A binder for this site on bacterial acetyl-CoA carboxylase has to reconcile two kinds of chemistry. Flexible methionines offer a greasy surface, while the neighbouring strands and loops present backbone groups and charged side chains that are costly to take out of water without a partner.

Target sequence: MATVKASMAGTVWKIVVAEGEQVTAGQDVAILESMKMEIPIAAEEDGVVTKIIANEGDFINVDDDILEIE

Starting nanobody: EVQLVESGGGVVQPGGSLRLSCAASGSTFTIFVSAWYRQAPGKQRELVALILSTGRTNSADSVKGRFTISRVNAKDTVYLQMNSLRPEDTALYYCYMYVRVRGRPRQYWGQGTLVTVSS

Computed backbone of the complex, before any changes:
């Protein structure tokens, strides 16, 4: 199990994957908005998305969990 | 493996200037986002400025017009030029990079460099 975490403080602009979806390492899974710029967040490992923790529109801090992959 | 080393911190008088440097070294990597954070005593760590791989930059409202982030692509070095320093800018300043190492995203933090603005 791996957790994808926020790289910086901001707002979750998009979650671009769904629970149950297969992802590969380096694949974008979320986009944050920070300082008016879009910051793609990528999966660190291959796996299946098991849980989406942060929702679109949520404010999030660096190192907060966005989703889980197994 | 990537390491970030900050330098350039120190003690300056109000109104002074400092330039912080952050050198990245180690395995082959591609920098996606570089940033400077700071943490003052008793406060949460806050994002000060960021620069994207495209060259787009922005900074926090509290430092806008005074601090400028820049990058030397050939050296994987990021700078924070700090002008018109105020006592409230006193903090430990951290370099941060979000990079790709062999296709995998990785996040790296430096150990921090102390900036003290005091007369």
């Amino acid at each position: 199990m791996a957790t994808v975490k926020a790289s910086m403080a901001g707002t979750v602009w998009k979650i671009v994957v769904a629970e149950g979806e297969q992802v590969t390492a380096g694949q974008d899974v979320a986009i944050l908005e920070s300082m008016k710029m879009e910051i793609p967040i990528a999966a660190e490992e291959d796996g299946v998305v098991t849980k989406i923790i942060a929702n679109e529109g949520d404010f999030i801090n660096v190192d907060d969990d966005i989703l889980e992959i197994e | 493996e990537v390491q970030l080393v900050e330098s350039g911190g120190g003690v300056v008088q109000p109104g002074g200037s400092l330039r912080l440097s952050c050198a990245a070294s180690g395995s082959t990597f591609t920098i996606f986002v570089s940033a400077w954070y700071r943490q003052a005593p008793g406060k949460q760590r806050e994002l000060v400025a960021l620069i994207l791989s495209t060259g787009r930059t922005n900074s926090a409202d509290s430092v806008k017009g005074r601090f400028t982030i820049s990058r030397v692509n050939a050296k994987d070095t990021v700078y924070l030029q700090m002008n018109s320093l105020r006592p409230e800018d006193t903090a430990l300043y951290y370099c941060y990079m979000y990079v790709r190492v062999r296709g995998r995203p990785r996040q790296y933090w430096g150990q921090g460099t102390l900036v003290t603005v005091s007369s």

Numbering is sequential along each chain and follows no antibody scheme. All structures and effects here come from computation, and none from experiment. Each variant carries swaps in the nanobody and is compared with the baseline, the best design so far.

## Variant 1: N58E/Y96L

In CDR2, N58 rests against target M35 and hydrogen-bonds to its backbone. In CDR3, Y96 does the same with target S7. The predicted effect is negative, and the variant has no reliable binding pose. Leucine cannot make a side-chain hydrogen bond and glutamate normally cannot donate one, so either swap could be responsible.

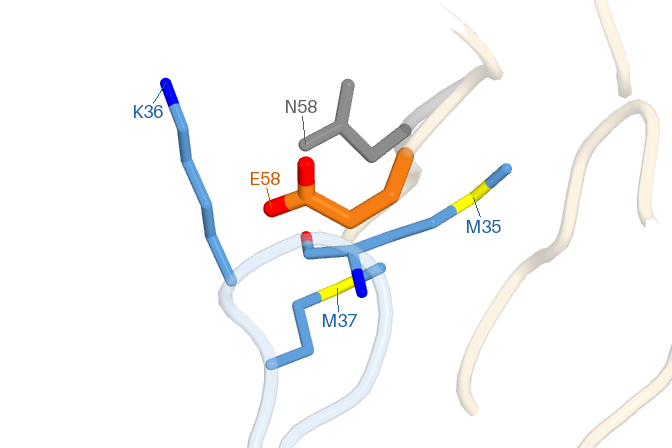
N58E laid onto the baseline pose near M35, K36 and M37, with the old side chain gray, the new one orange and target residues blue. Here and below, any dashes link polar atoms that lie close in one sampled model; the text counts only contacts that most of the models share.

## Variant 2: R56S/R104P

R56 in CDR2 lies against target M37, while R104 in CDR3 contacts target A25 and hydrogen-bonds to the E44 backbone. Here the predicted effect is negative, with no dependable placement on the target. Both replacements lack arginine's reach and charge, and proline may also reshape the loop.

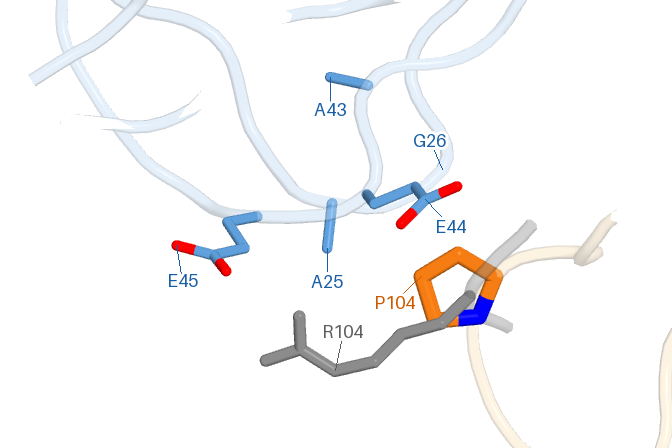
R104P beside target A25, G26 and A43 to E45.

## Variant 3: N58Y/R106T

N58 holds its hydrogen bond to target M35, whereas R106 in CDR3 only grazes target E44. The pair has a negative predicted effect and leaves the pose uncertain. Tyrosine may crowd the M35 loop, or losing a positive charge near acidic residues may hurt.

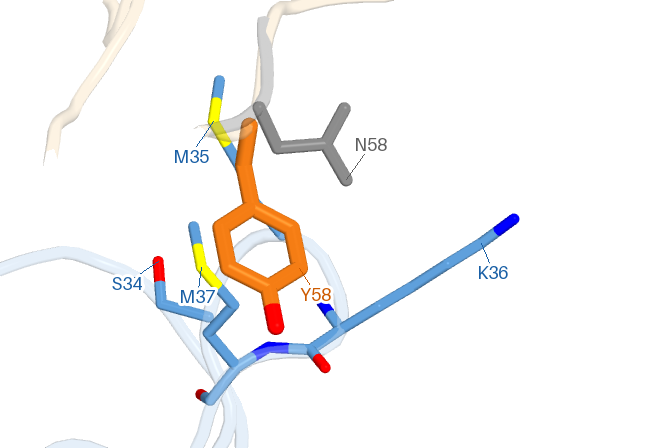
N58Y laid onto the baseline pose beside target S34 to M37.

## Variant 4: N58G/Q107R

These swaps remove the N58 side chain from target M35 and replace Q107, a CDR3 residue touching target S7. The predicted effect is strongly positive, and this becomes the baseline.

R107 lies along target K5 and forms salt bridges with E44 and D63, while G58 only brushes M35 and M37. Binder Y37 gains a hydrogen bond to the target A9 backbone, and Y96 reaches target V62. Charge pairing is a plausible source of the gain, though glycine may also let the surfaces settle together. The N58 hydrogen bond appears dispensable.

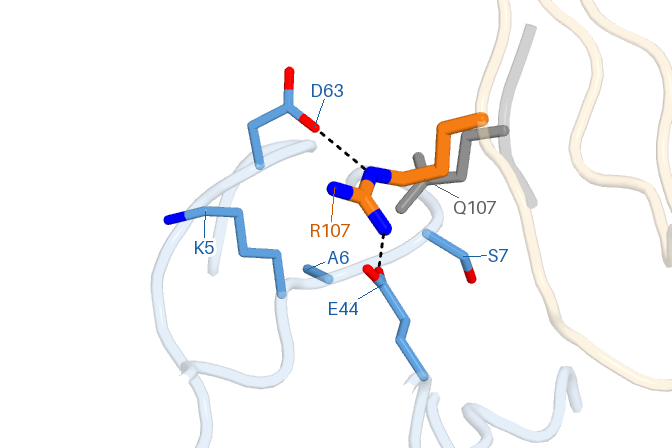
Q107R among target K5, S7, E44 and D63.

## Variant 5: F32L/T57S

F32 in CDR1 leans on target P40, and T57 in CDR2 is at the fringe of target M37. The predicted effect is positive, so both swaps are carried forward.

L32 has no lasting target contact and S57 stays peripheral, but binder L50 now meets target S34. Smaller side chains may allow closer seating, although the contacts do not clearly explain the gain.

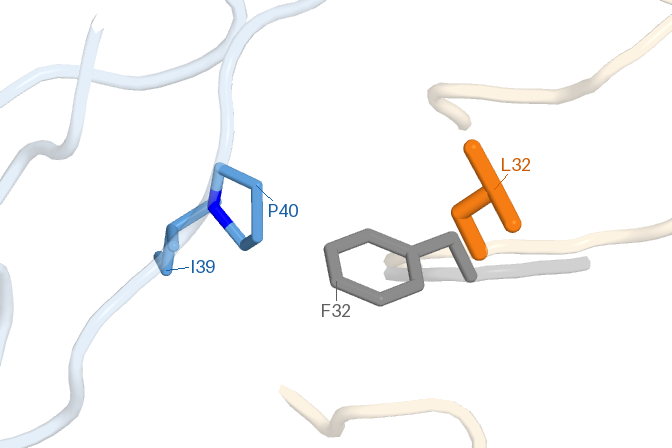
F32L next to target I39 and P40.

## Variant 6: R104K/R106I

R104 contacts target A25 and the E44 backbone, and R106 skims E44. Changing them gives a negative predicted effect.

K104 keeps A25 but loses the hydrogen bond, I106 makes no stable contact, and binder Y96 leaves target M8. Binder R56 gains a hydrogen bond to the target K36 backbone and R100 a salt bridge with target D28, without making up the difference. Lysine may be a poor substitute for arginine's broad hydrogen-bonding head, and the charge lost at 106 could contribute.

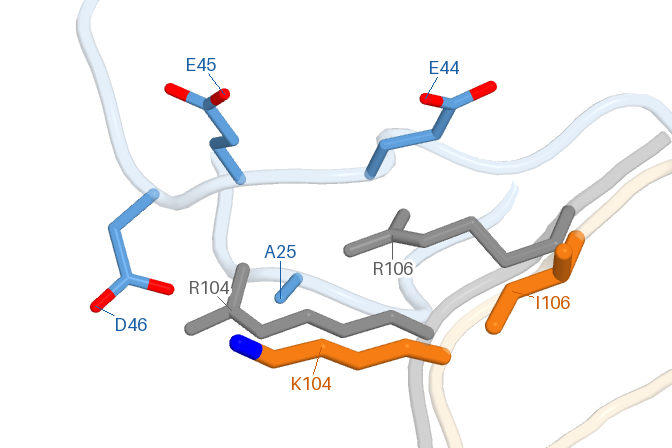
R104K/R106I near target A25, E44, E45 and D46.

## Variant 7: R56T/S59V

Both positions are in CDR2, where R56 covers target M37 and S59 lightly touches target M35. The predicted effect is negative.

T56 and V59 keep those same partners, but binder L52 loses target I39. Two β-branched residues may shift the loop, though the contacts offer little explanation.

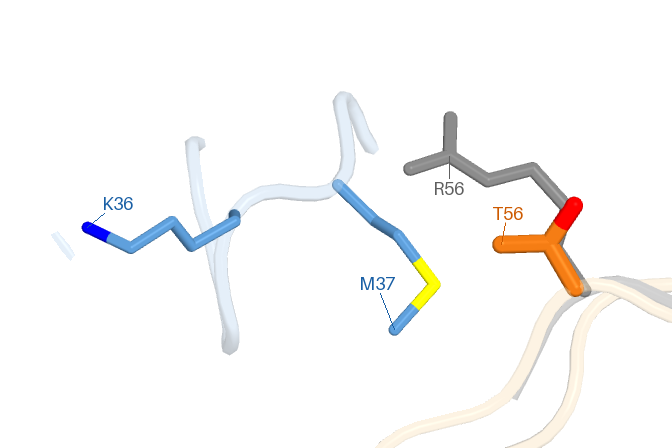
R56T beside target K36 and M37.

## Variant 8: R56Y/Y96T

R56 sits against target M37. Y96 hydrogen-bonds to the target S7 backbone and contacts S7, M8 and V62. A strongly negative predicted effect follows, and no convincing pose emerges. Threonine is probably too short to span the space the ring fills, although a rigid tyrosine at 56 may also fit poorly.

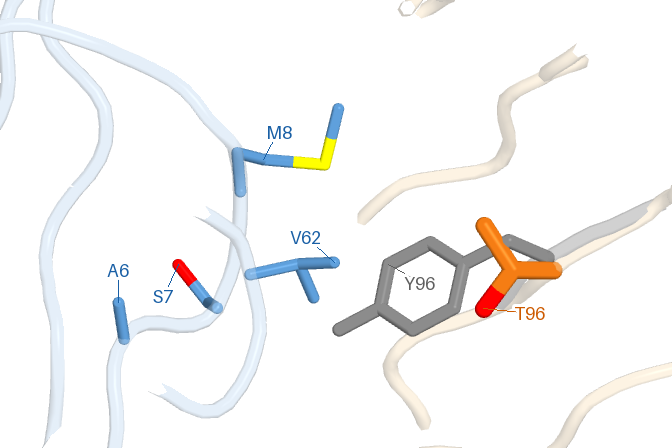
Y96T laid onto the baseline pose near target S7, M8 and V62.

## Variant 9: L52V/R107E

L52 in CDR2 contacts target M37 and I39, and R107 lies by target K5 while pairing with E44 and D63. The predicted effect is large and negative.

V52 retains only M37, and E107 touches S7 with no salt bridges. Binder Y96 and W109 both lose target V62, although V33 gains target I39 and R45 pairs with target D63. Placing a carboxylate near two acidic residues is the likeliest cause.

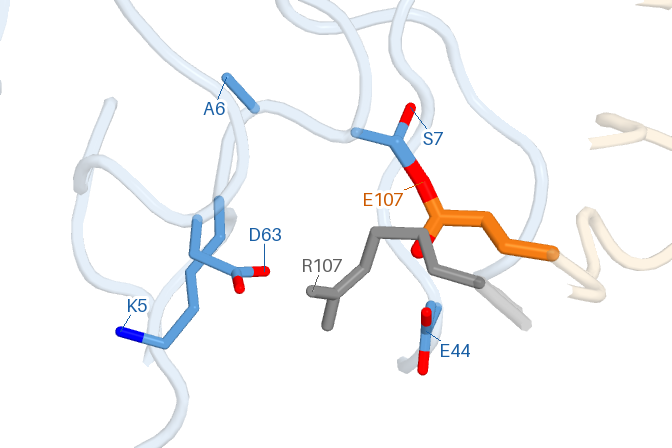
R107E among target K5, S7, E44 and D63.

## Variant 10: S59F/R107K

S59 is marginal to target M35, while R107 contacts target K5 and bridges E44 and D63. For this pair the predicted effect is negative.

F59 remains marginal, and binder V33 picks up target I39. K107 keeps the D63 salt bridge but loses E44 and K5. This suggests that charge alone is insufficient, since a compact ammonium group spans two carboxylates less readily than a guanidinium.

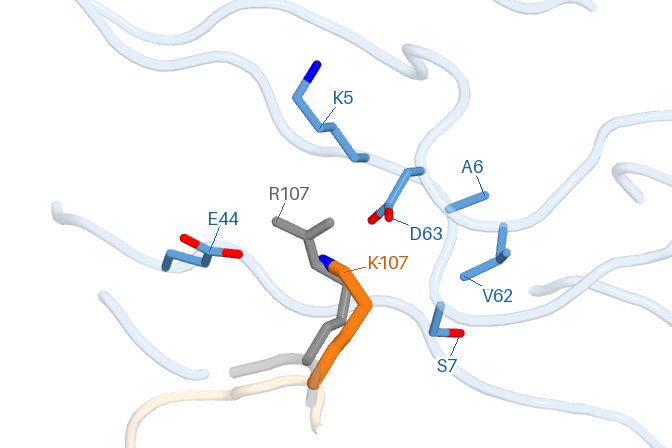
R107K near target K5, E44, V62 and D63.

## Variant 11: V33H/Y96H

V33 in CDR1 touches target M8. Y96 contacts target S7, M8 and V62 and hydrogen-bonds to the S7 backbone. The predicted effect is strongly positive, making this the new baseline.

H33 hydrogen-bonds to S7 and lies against M8 and I39. H96 gives up M8 but keeps the backbone bond and its S7 and V62 contacts. Binder R107 also reaches S7, while L52 loses I39. Compact rings that both pack and hydrogen-bond seem suited to this partly polar patch, though neither swap can be credited alone.

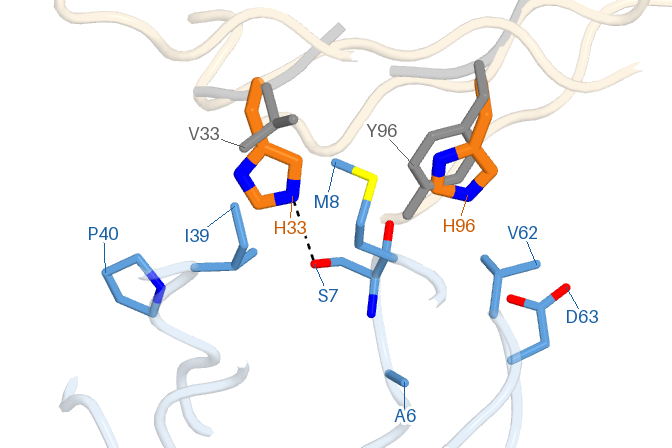
V33H/Y96H around target S7, M8, I39 and V62.

## Variant 12: H33L/R106D

H33 hydrogen-bonds to target S7 and contacts M8 and I39, while R106 grazes target E44 and E45. The predicted effect is strongly negative, with no trustworthy pose. Leucine cannot keep the hydrogen bond, but valine was workable here earlier, so leucine's shape or repulsion between D106 and the glutamates may matter as much.

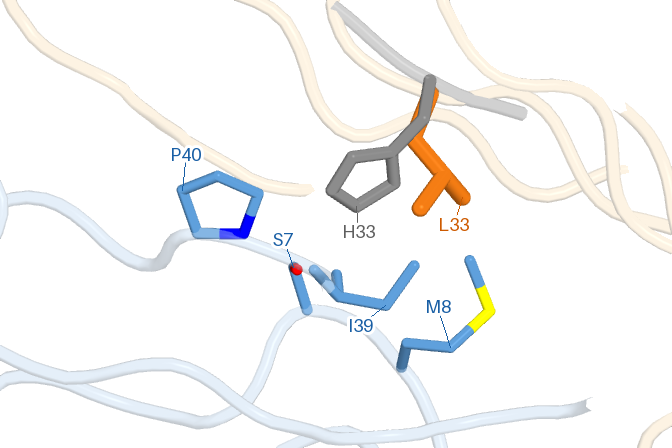
H33L laid onto the baseline pose beside target S7, M8, I39 and P40.

## Variant 13: H96N/R106Y

H96 bonds to the target S7 backbone and touches S7 and V62, and R106 sits at the edge of target E44 and E45. These swaps have a negative predicted effect.

N96 hardly reaches S7 or V62 and loses the hydrogen bond, while Y106 finds no regular partner. Polarity without a ring seems inadequate at 96, though the lost charge at 106 may share the blame.

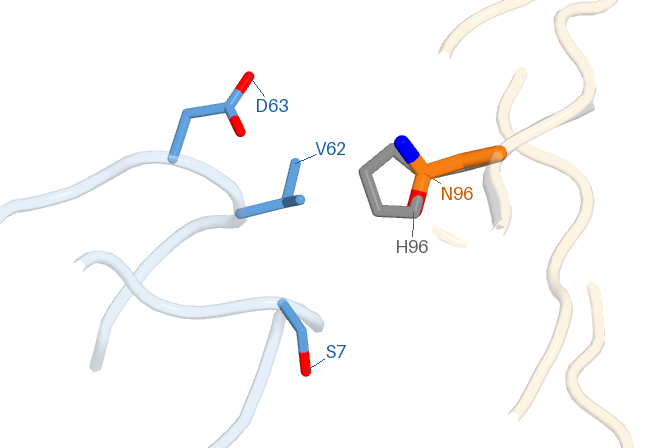
H96N near target S7, V62 and D63.

## Variant 14: Y98T/G103M

In CDR3, Y98 rests on target S7 and hydrogen-bonds to the A42 backbone, and G103 brushes target A25 and G26. The predicted effect is negative.

T98 still touches S7 but loses A42, and M103 adds no firm contact. Binder R106 gains a hydrogen bond to the target E44 backbone. Tyrosine's length is probably needed to deliver a hydroxyl to A42.

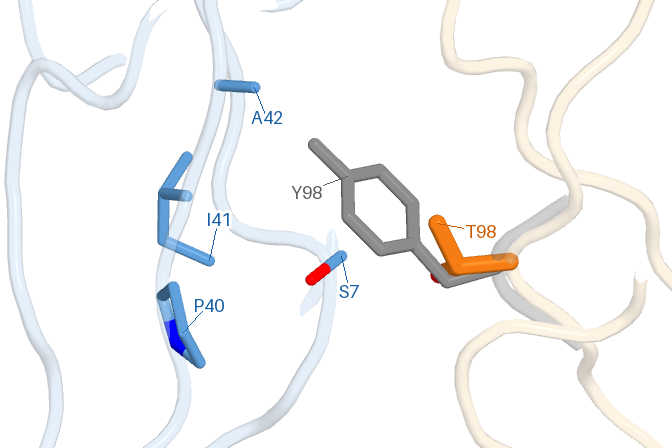
Y98T beside target S7 and P40 to A42.

## Variant 15: L52V/S57W

L52 contacts target M37, which S57 only skims. The predicted effect is neutral, and the baseline stands.

V52 keeps M37, and even the bulky W57 scarcely meets it, so position 57 probably points away from the target. The apparent tolerance of L52V also supports R107E as the main problem in variant 9.

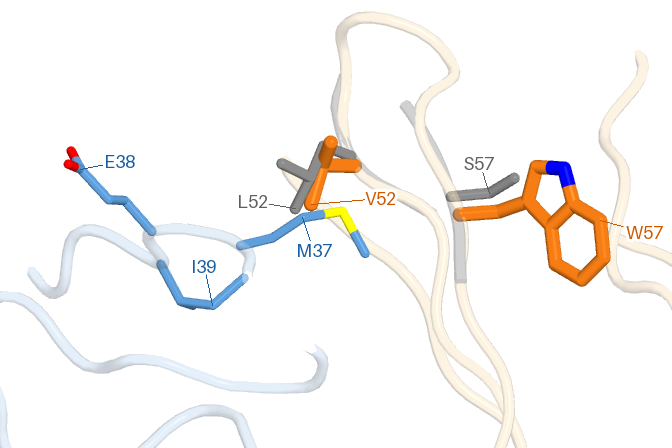
L52V/S57W alongside target M37, E38 and I39.

## Variant 16: H96E/R107K

H96 contacts target S7 and V62 and bonds to the S7 backbone. R107 touches target K5 and S7 and pairs with E44 and D63. The predicted effect is large and negative.

E96 loses the hydrogen bond and only grazes S7 and M8. K107 contacts S7 and V62 and pairs with D63, but not E44. Binder A35 loses target M8, and W109 its hydrogen bond to target D63. An acidic residue near D63 probably compounds lysine's shortcomings.

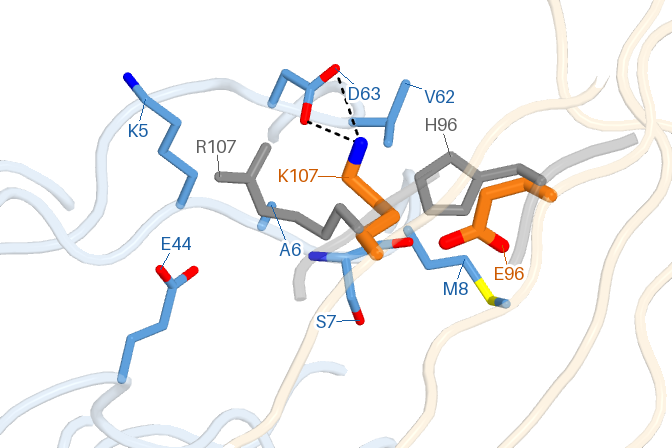
H96E/R107K near target S7, M8, E44, V62 and D63.

## What this target wants

The best design is variant 11, which combines F32L/V33H/T57S/N58G/Y96H/Q107R. Its modelled interface is confident, and its predicted binding is far better than that of the start.

Final sequence: EVQLVESGGGVVQPGGSLRLSCAASGSTFTILHSAWYRQAPGKQRELVALILSTGRSGSADSVKGRFTISRVNAKDTVYLQMNSLRPEDTALYYCHMYVRVRGRPRRYWGQGTLVTVSS

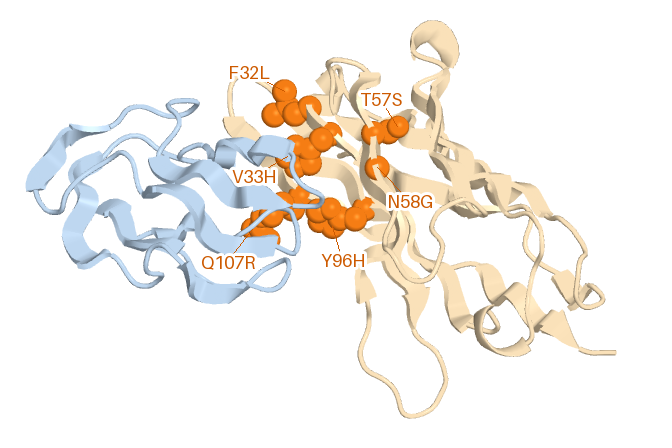
The final complex, with the target pale blue, the binder pale orange and side chains that differ from the start as orange spheres.

Around target S7 and M8, the predictions favor rings that can hydrogen-bond: histidines at binder positions 33 and 96, and Y98 reaching the A42 backbone. Framework Y37 and W109 flank target V62 and bond to the A9 backbone and D63, respectively. The target's methionines are covered by nonpolar binder residues A35, L47, L50 and L52, together with R56, while glycine is the preferred residue tried at 58.

At the acidic edge, the predictions favor arginine, with binder R107 bridging target E44 and D63, and R104 engaging the E44 backbone and E45. They disfavor acidic residues at 96, 106 and 107, lysine in place of these arginines, and loss of the rings at 96 or 98. Every variant replacing R56 or R106 also fares worse. Because the swaps come in pairs, these preferences are inferences, best supported where a pattern recurs, as at 96 and 107.